User: The target is NicS, an HTH-type transcriptional repressor from Spirochaetota.

Target sequence: MKDTFHNLSEEKRERIIRAALGEFAASGYEKATLDGVVQAAGISKGGLYEYISSKEDLFRYLLEYSYGAMYDFIISDDEGQRMPADPVERTRHIALRVVDYYLANPEIITFLVKTSRISDPLHRKWVEAAFGDYFLRLFESCDYSKIRFDPARIRSLLSWLLAKTRNDFTDALAGSNSPEICRETYLGEWEFFFFCSD

Starting nanobody, numbered sequentially: EVKLVESGGGLVQPGGSLRLSCAASGSILDFNLMGWYRQTPGKQRDLVADITLRGSTLYGDSVKGRFTISRDNTKNTVYLQMNSLKPEDTAVYYCYGKLIGEEPYWGQGTQVTVSS

In silico complex, binder last:
Amino acid sequence: MKDTFHNLSEEKRERIIRAALGEFAASGYEKATLDGVVQAAGISKGGLYEYISSKEDLFRYLLEYSYGAMYDFIISDDEGQRMPADPVERTRHIALRVVDYYLANPEIITFLVKTSRISDPLHRKWVEAAFGDYFLRLFESCDYSKIRFDPARIRSLLSWLLAKTRNDFTDALAGSNSPEICRETYLGEWEFFFFCSD
Amino acid sequence: EVKLVESGGGLVQPGGSLRLSCAASGSILDFNLMGWYRQTPGKQRDLVADITLRGSTLYGDSVKGRFTISRDNTKNTVYLQMNSLKPEDTAVYYCYGKLIGEEPYWGQGTQVTVSS
């Protein structure tokens, strides 16, 4: 993003971000258009180019914004101080926060799920980098002193499990009219996982 | 280009307190995440504390209850209040900032030494 974007009022910045999230969530990366963004934001296309260099520049910004907003929700004041030190128990805590975030933020989760399914190697690298900047931190602060296995391998497994269950949850939402049933099913899978890991 | 400059490090006795500051050359309202890492010789950097733009905080397990991170958006500064310091808190402390759409920024580091 250009410096002019960072100098915008919070209100105008949020309006552009929301318009762009809506466009990418609805159409996916390849079909999303800057015309769709400017129409939803109520600005001119020339006006948008004062803030961004390209559709790709805007997409990279939205990846960072979305993972950052999720990170903030997961660690909000009470939750950040009360997360379990054990990495397995912490993953359960994160899963509970994540499902509530998904239900409250349907456009962001739709955007993130579509980006997790991108086959283009360059875009996939950006998704992986943005994920790593936030989710690996959640596990870096853990206490690994009691873990029998290599911490890096445990973090990799837990990251994979979170990504898989996110995809399963969003697929269930798309096939259901009851978000609460999807929530209970998702939480039940995590309780089963912890029961089996005894 | 934004620069992060740490200050407030030094030598302190066990049980003592220090306050670290990290001043940014630009607005910290553009940082989605700011925080502190520390490193002892021969070890990886460990997360000490994070603070988000919205004020949510995350602490490393070994510093919970002793350290407090805060931000002053009008001074473009992030603070780390370190209380009840222990010899194992001895490290180089690095300020860290994540600006949306750019590579992470790191400060040069400030030494904290806790010894009798």
């Amino acid at each position: 993003m250009k410096d002019t974007f960072h100098n915008l009022s919070e209100e105008k910045r949020e309006r552009i971000i929301r318009a762009a999230l809506g466009e990418f969530a609805a159409s996916g990366y390849e079909k999303a258009t800057l015309d769709g963004v400017v129409q939803a934001a109520g600005i001119s296309k020339g006006g948008l180019y004062e803030y961004i260099s390209s559709k790709e520049d805007l997409f990279r910004y939205l990846l960072e914004y979305s993972y950052g907003a999720m990170y903030d929700f997961i660690i909000s004041d009470d939750e950040g101080q009360r997360m379990p030190a054990d990495p397995v128990e912490r993953t359960r805590h994160i899963a509970l926060r994540v499902v509530d975030y998904y239900l409250a933020n349907p456009e962001i989760i739709t955007f993130l799920v579509k980006t997790s399914r991108i086959s283009d190697p360059l875009h996939r690298k950006w998704v992986e980098a943005a994920f790593g900047d936030y989710f690996l931190r959640l596990f870096e602060s853990c206490d690994y002193s009691k873990i029998r296995f290599d911490p890096a391998r445990i973090r990799s497994l837990l990251s994979w499990l979170l990504a898989k269950t996110r995809n399963d949850f969003t697929d269930a939402l798309a096939g259901s009219n009851s978000p609460e049933i999807c929530r209970e099913t998702y939480l039940g899978e995590w309780e089963f996982f912890f029961f089996c890991s005894d | 280009e934004v620069k992060l400059v740490e200050s407030g490090g030094g030598l302190v006795q066990p049980g003592g307190s220090l306050r670290l500051s990290c001043a940014a050359s630009g607005s910290i309202l553009d940082f989605n995440l700011m925080g502190w890492y520390r490193q002892t010789p021969g070890k990886q950097r460990d997360l000490v504390a994070d603070i988000t733009l919205r004020g949510s905080t995350l602490y490393g397990d070994s510093v919970k209850g002793r350290f407090t991170i805060s931000r002053d958006n009008t001074k473009n500064t992030v603070y780390l209040q370190m209380n009840s310091l222990k010899p194992e808190d001895t490290a180089v402390y690095y300020c860290y900032g994540k600006l949306i759409g750019e590579e992470p920024y790191w400060g040069q580091g400030t030494q904290v030494t806790v010894s009798s």

Advisor: All structures and binding effects here come from a model's predictions, not from measurements.

User: What does the nanobody's Arg54 to Ile do?

Advisor: Predicted binding is greatly reduced. Arg54, in CDR2, rests against the target's Asp72, but with Ile the model finds no reliable docking. A positive side chain probably suits that acidic neighbor better than a hydrocarbon.

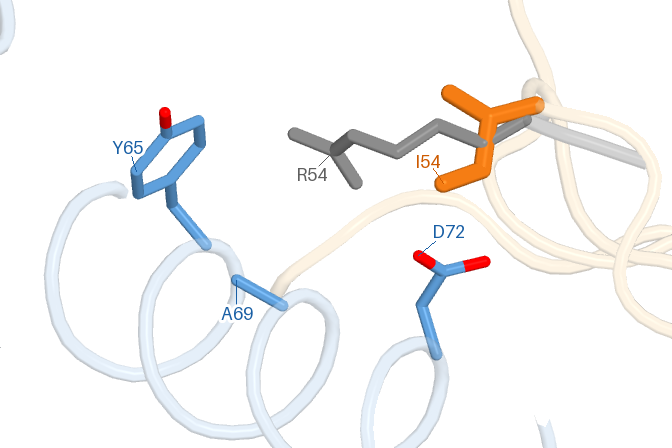
Arg54 to Ile near target Tyr65, Ala69 and Asp72, with the old side chain gray, the new one orange and target residues blue. Here and below, any dashes link polar atoms that lie close in one sampled model; the description keeps to bonds found in a majority of the models.

User: And Arg54 to Tyr?

Advisor: This variant also ranks far worse, with no dependable placement. Tyr offers bulk and a hydroxyl, but apparently neither replaces the charge.

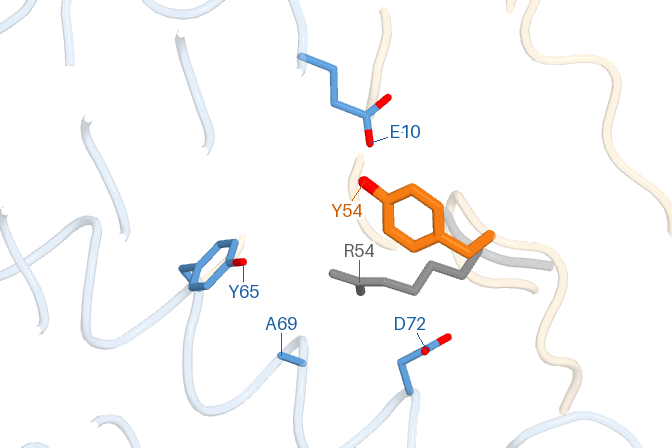
Arg54 to Tyr near target Tyr65, Ala69 and Asp72.

User: What about Leu58 to Pro, also in CDR2?

Advisor: Computed binding goes down sharply. Leu58 makes a hydrophobic contact with the target's Ile75, whereas the Pro variant has no convincing fit. Pro reaches less far and may distort the backbone.

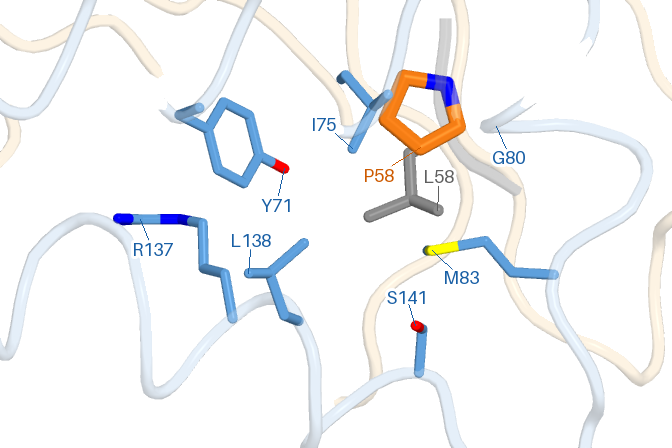
Leu58 to Pro near target Tyr71, Ile75 and Leu138.

User: How does Gly55 to Arg fare?

Advisor: It ranks worse. Neither residue touches the target consistently, yet the nanobody docks differently. Contacts don't explain this; perhaps the CDR2 turn needs glycine's flexibility.

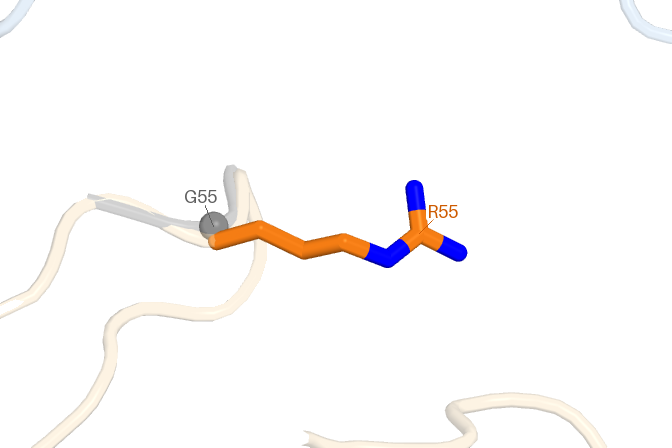
Gly55 to Arg in the nanobody.

User: Next door, Ser56 to His?

Advisor: The modelled interaction gets weaker. Ser56 hydrogen-bonds to the target's Asp72 and lies against Ile75 and Ser76; His keeps only Asp72. The nanobody shifts, making some new contacts, but its Leu33 and Asp50 lose target Tyr71, and its Tyr37 loses a hydrogen bond to target Glu140.

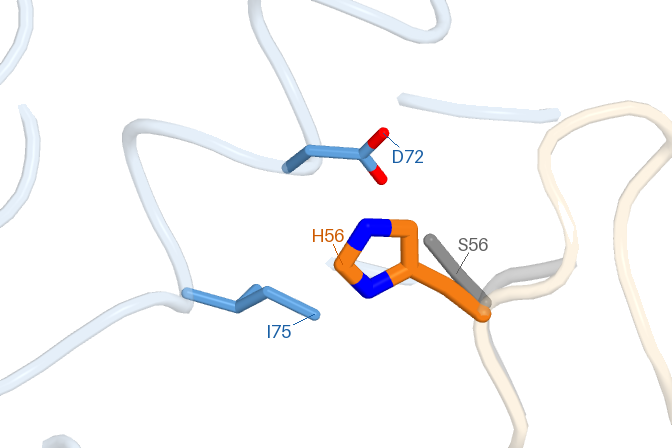
Ser56 to His beside target Asp72 and Ile75.

User: What happens with Leu58 to Lys?

Advisor: Predicted binding is reduced. Lys leaves the target's Ile75 to lie along Arg137 and form a salt bridge with Glu140. The nanobody shifts and sheds the same Tyr71 and Glu140 contacts as with His56, which seems to outweigh the new charge pair.

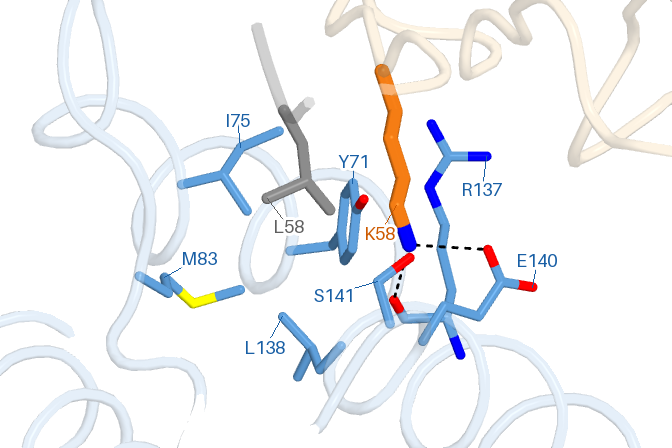
Leu58 to Lys among target Ile75, Arg137 and Glu140.

User: Suppose Asp50 to Thr, Tyr59 to Asn and Gly101 to Leu come together?

Advisor: Computed binding goes down. In CDR2, Thr50 lacks Asp50's hydrogen bond to target Tyr71, position 59 stays peripheral, and Leu58 loses target Ile75. In CDR3, Leu101 gains packing against target Arg60 and Trp126. No single mutation can be blamed.

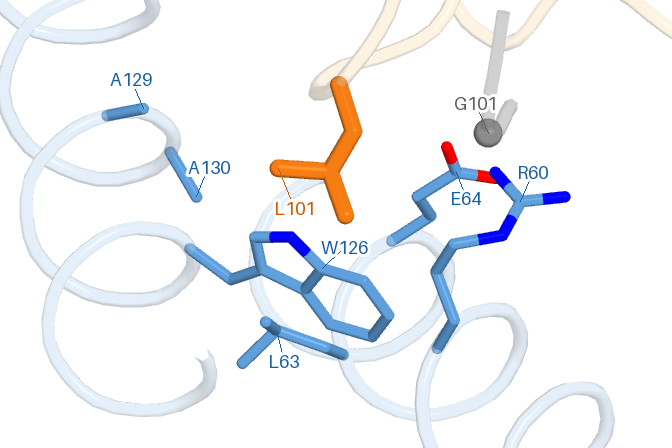
Gly101 to Leu near target Arg60, Glu64 and Trp126.

User: And Ser56 to Val, Leu58 to Ile and Tyr96 to Leu?

Advisor: The variant ranks far worse and has no trustworthy docking. Val cannot supply Ser56's hydrogen bond to target Asp72, nor Leu the one from CDR3's Tyr96 to target Arg137, while Ile58 changes the shape facing target Ile75. Any could contribute.

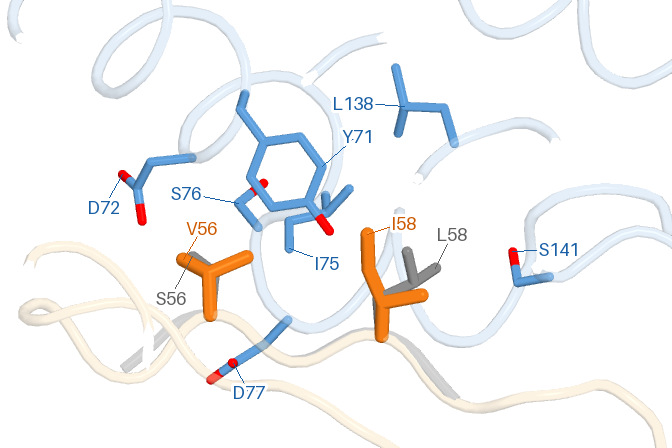
Ser56 to Val and Leu58 to Ile near target Asp72, Ile75 and Ser76.

User: How about Leu58 to Ser?

Advisor: It is predicted to bind much more weakly, without a settled position. Together with Pro and Lys, small polar Ser suggests that the target's Ile75 needs a sizeable hydrophobic partner.

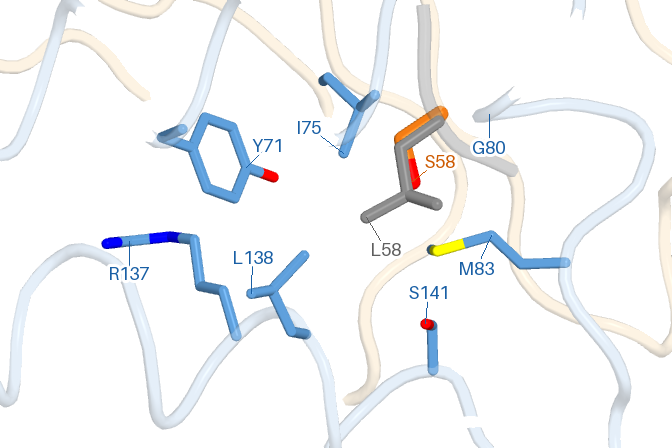
Leu58 to Ser near target Tyr71, Ile75 and Leu138.

User: What of Thr52 to Asp, Gly55 to Ala and Tyr59 to Leu?

Advisor: Predicted binding falls steeply, and the docking is uncertain. CDR2's Thr52 touches target Tyr71 and hydrogen-bonds to Asp72, so Asp there could bring charge repulsion. The other positions have little target contact, but their effects aren't separable.

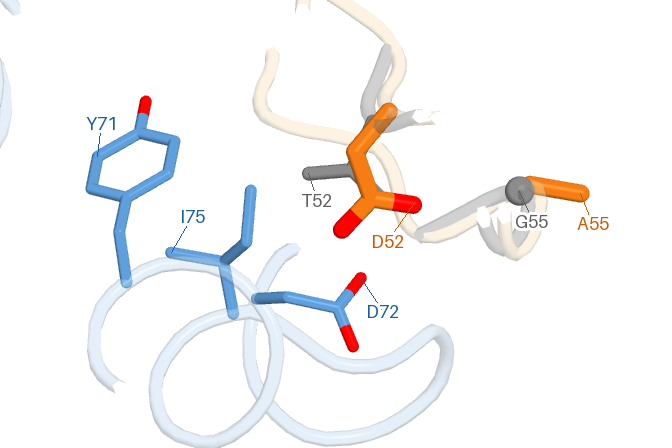
Thr52 to Asp and Gly55 to Ala near target Tyr71, Asp72 and Ile75.

User: And Arg54 to Gly?

Advisor: It ranks far worse, again with no reliable complex. Removing the side chain facing target Asp72 is costly too, so unwelcome bulk alone is unlikely to explain the Ile and Tyr results.

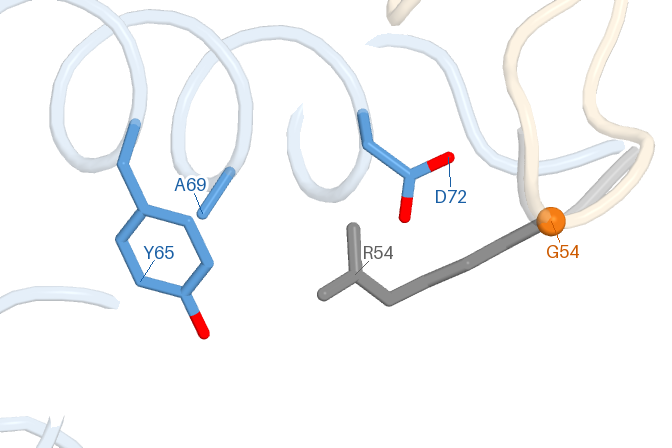
Arg54 to Gly near target Tyr65, Ala69 and Asp72.

User: What does Ser56 to Lys do?

Advisor: The modelled interaction gets much weaker. Lys touches target Asp72 and Ile75 but forms no salt bridge, and Ser56's hydrogen bond and Ser76 contact disappear. The nanobody's Tyr37 also loses target Glu140. A nearby acid evidently doesn't guarantee a charge pair.

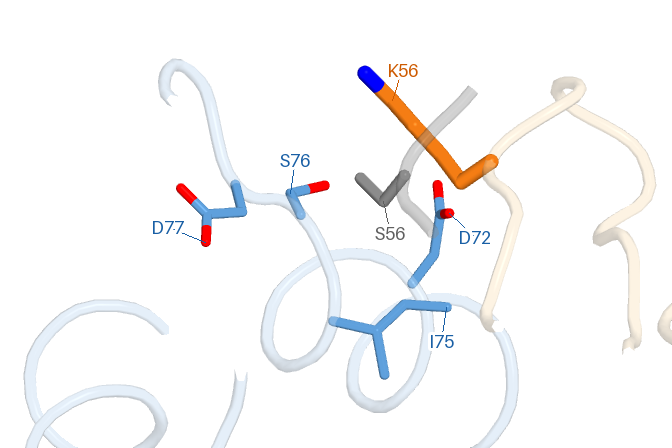
Ser56 to Lys near target Asp72, Ile75 and Ser76.

User: And Ser56 to Tyr?

Advisor: Predicted binding is improved, and this becomes the current lead. Tyr gives up the hydrogen bond but covers target Asp72, Ile75 and Ser76, so its broad ring may compensate through packing. The nanobody's Asp61 gains a backbone hydrogen bond with target Ser141 and its Ile100 reaches target Tyr65, while its Asp30 leaves target His6.

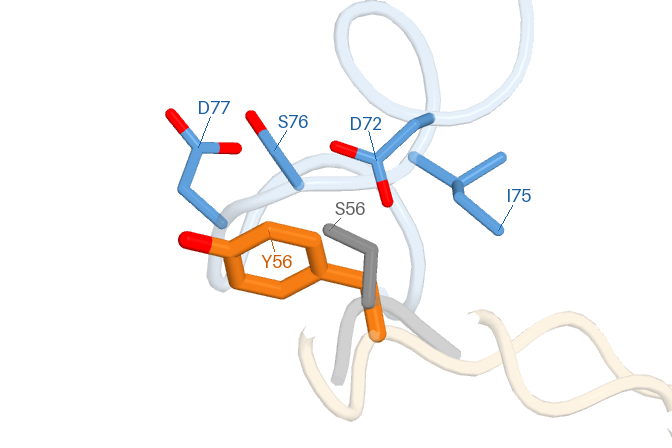
Ser56 to Tyr near target Asp72, Ile75 and Ser76.

User: On that lead, what about Leu33 to Tyr, Thr52 to Phe and Ile100 to Phe?

Advisor: Computed binding drops a long way, leaving no credible docking. CDR1's Leu33 sits against target Tyr71, Tyr134 and Arg137, and CDR3's Ile100 against target Tyr61, Glu64 and Tyr65. Larger rings may crowd these sites, and Phe52 cannot keep the hydrogen bond to target Asp72.

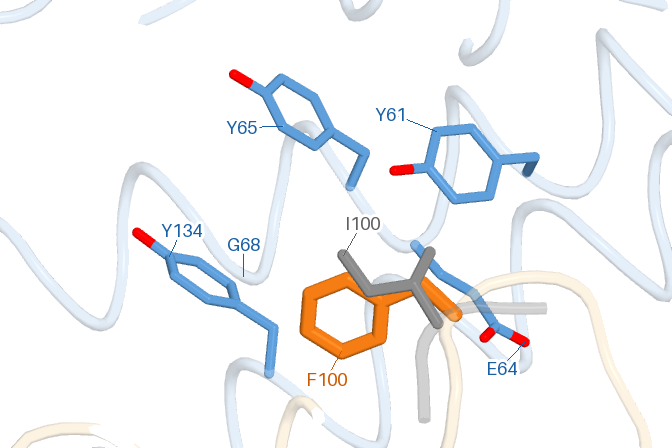
Ile100 to Phe near target Tyr61, Glu64 and Tyr65.

User: How do Leu33 to Ser, Asp50 to Ile and Lys98 to Arg fare?

Advisor: They rank far worse than the current lead, with the placement unresolved. Ser33 offers less packing surface, and Ile50 cannot reproduce Asp50's hydrogen bond to target Tyr71 or salt bridge with Arg137. In CDR3, Arg retains the charge that pairs Lys98 with target Glu64 and Asp133, but its own effect is unknown.

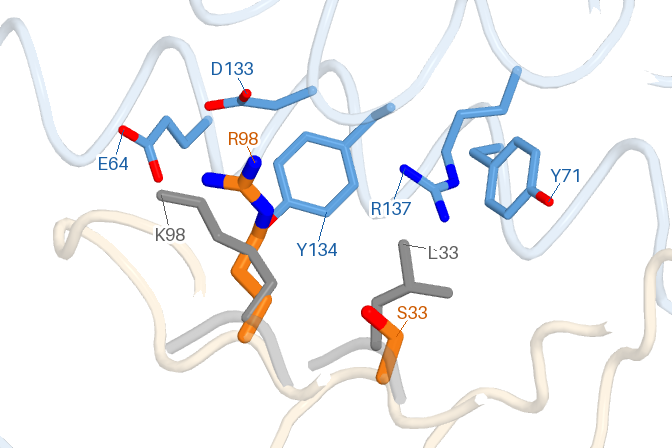
Lys98 to Arg and Leu33 to Ser near target Glu64, Tyr71, Asp133 and Arg137.

User: What about Arg54 to Lys, Tyr56 to Asn and Leu99 to Ile?

Advisor: This variant is predicted to bind more tightly and becomes the current lead. Lys54 stays positive and against target Asp72, though without the salt bridge Arg made in the previous lead. Asn56 restores a hydrogen bond to Asp72 while keeping Ile75 and Ser76. CDR3's Ile99, like Leu, only grazes the target. The nanobody's Asp61 gains a salt bridge with target Arg90, and its Thr52 loses target Ile75. The credit can't be assigned to one mutation.

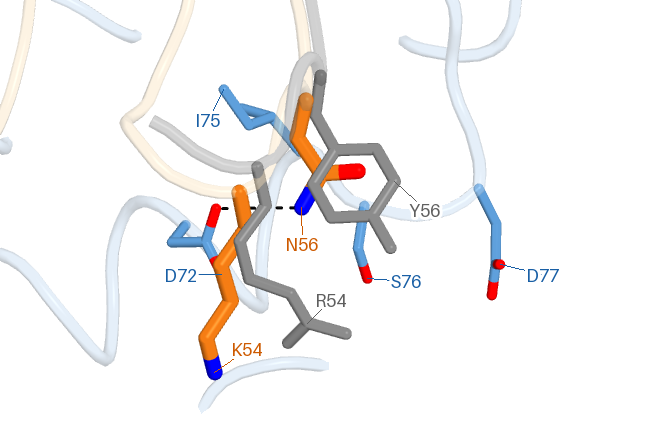
Tyr56 to Asn and Arg54 to Lys near target Asp72, Ile75 and Ser76.

User: From there, Asp50 to Tyr, Tyr96 to Gln and Gly101 to Thr?

Advisor: The modelled interaction gets far weaker, with no clear docking. Asp50 and Tyr96 both engage target Arg137, so losing the charge and the ring together may undermine that site. Thr could also disturb Gly101's backbone hydrogen bond to target Glu64.

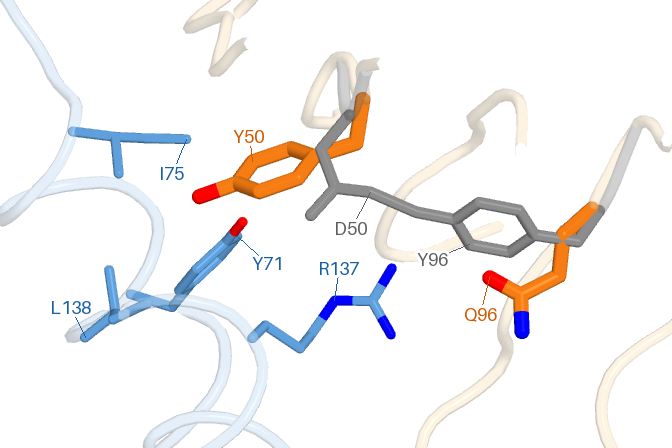
Asp50 to Tyr and Tyr96 to Gln near target Tyr71 and Arg137.

User: And Asn56 to Val, Leu58 to Ile and Gly101 to Lys?

Advisor: Predicted binding is greatly reduced, and the model cannot place the nanobody with confidence. Val lacks Asn56's hydrogen-bonding group, Ile may fit less well than Leu58 against target Tyr71, Ile75 and Leu138, and Lys101 may constrain CDR3. Val56 and Ile58 also shared an earlier low-ranking variant, but neither appears alone.

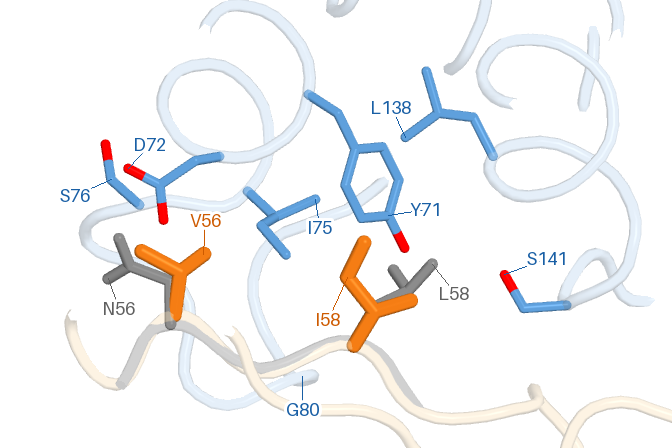
Leu58 to Ile and Asn56 to Val near target Asp72, Ile75 and Leu138.

User: Which design is best overall, and what does this target want?

Advisor: The best carries Arg54 to Lys, Ser56 to Asn and Leu99 to Ile. It ranks far better than the start, with a confidently predicted interface.

Its sequence: EVKLVESGGGLVQPGGSLRLSCAASGSILDFNLMGWYRQTPGKQRDLVADITLKGNTLYGDSVKGRFTISRDNTKNTVYLQMNSLKPEDTAVYYCYGKIIGEEPYWGQGTQVTVSS

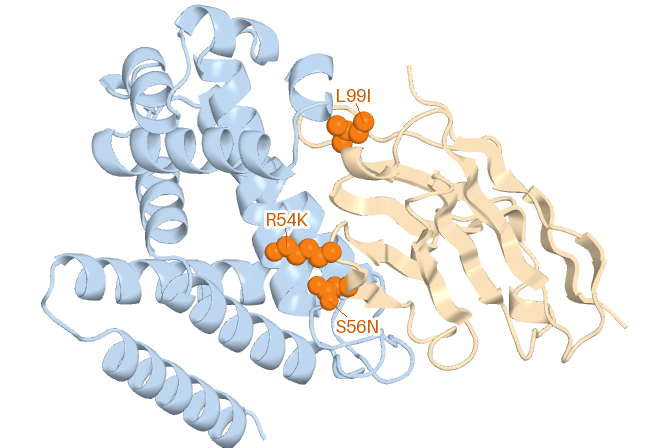
The final complex, with the target pale blue, the nanobody pale orange and side chains that differ from the start as orange spheres.

The predictions favor a CDR2 fitted to the target helix bearing Tyr71, Asp72 and Ile75. On the nanobody, that means a positive side chain at 54, Gly at 55, hydrophobic Leu at 58, and Asn or Tyr at 56, both of which keep contact with target Ser76.

They also favor keeping the nanobody's Thr52 for target Asp72, its Leu33 and Asp50 for target Tyr71 and Arg137, its Tyr96 for Arg137, and its Ile100 and Gly101 around target Glu64, though these are only changed in combinations. In the framework, Tyr37 hydrogen-bonds to target Glu140, and Asp61 pairs with target Arg90.

The mutations to avoid, by these predictions, are Ile, Tyr or Gly at 54, Arg at 55, His or Lys at 56, and Pro, Ser or Lys at 58. New contacts seem to be a poor trade when they cost the hold on target Tyr71 and Glu140.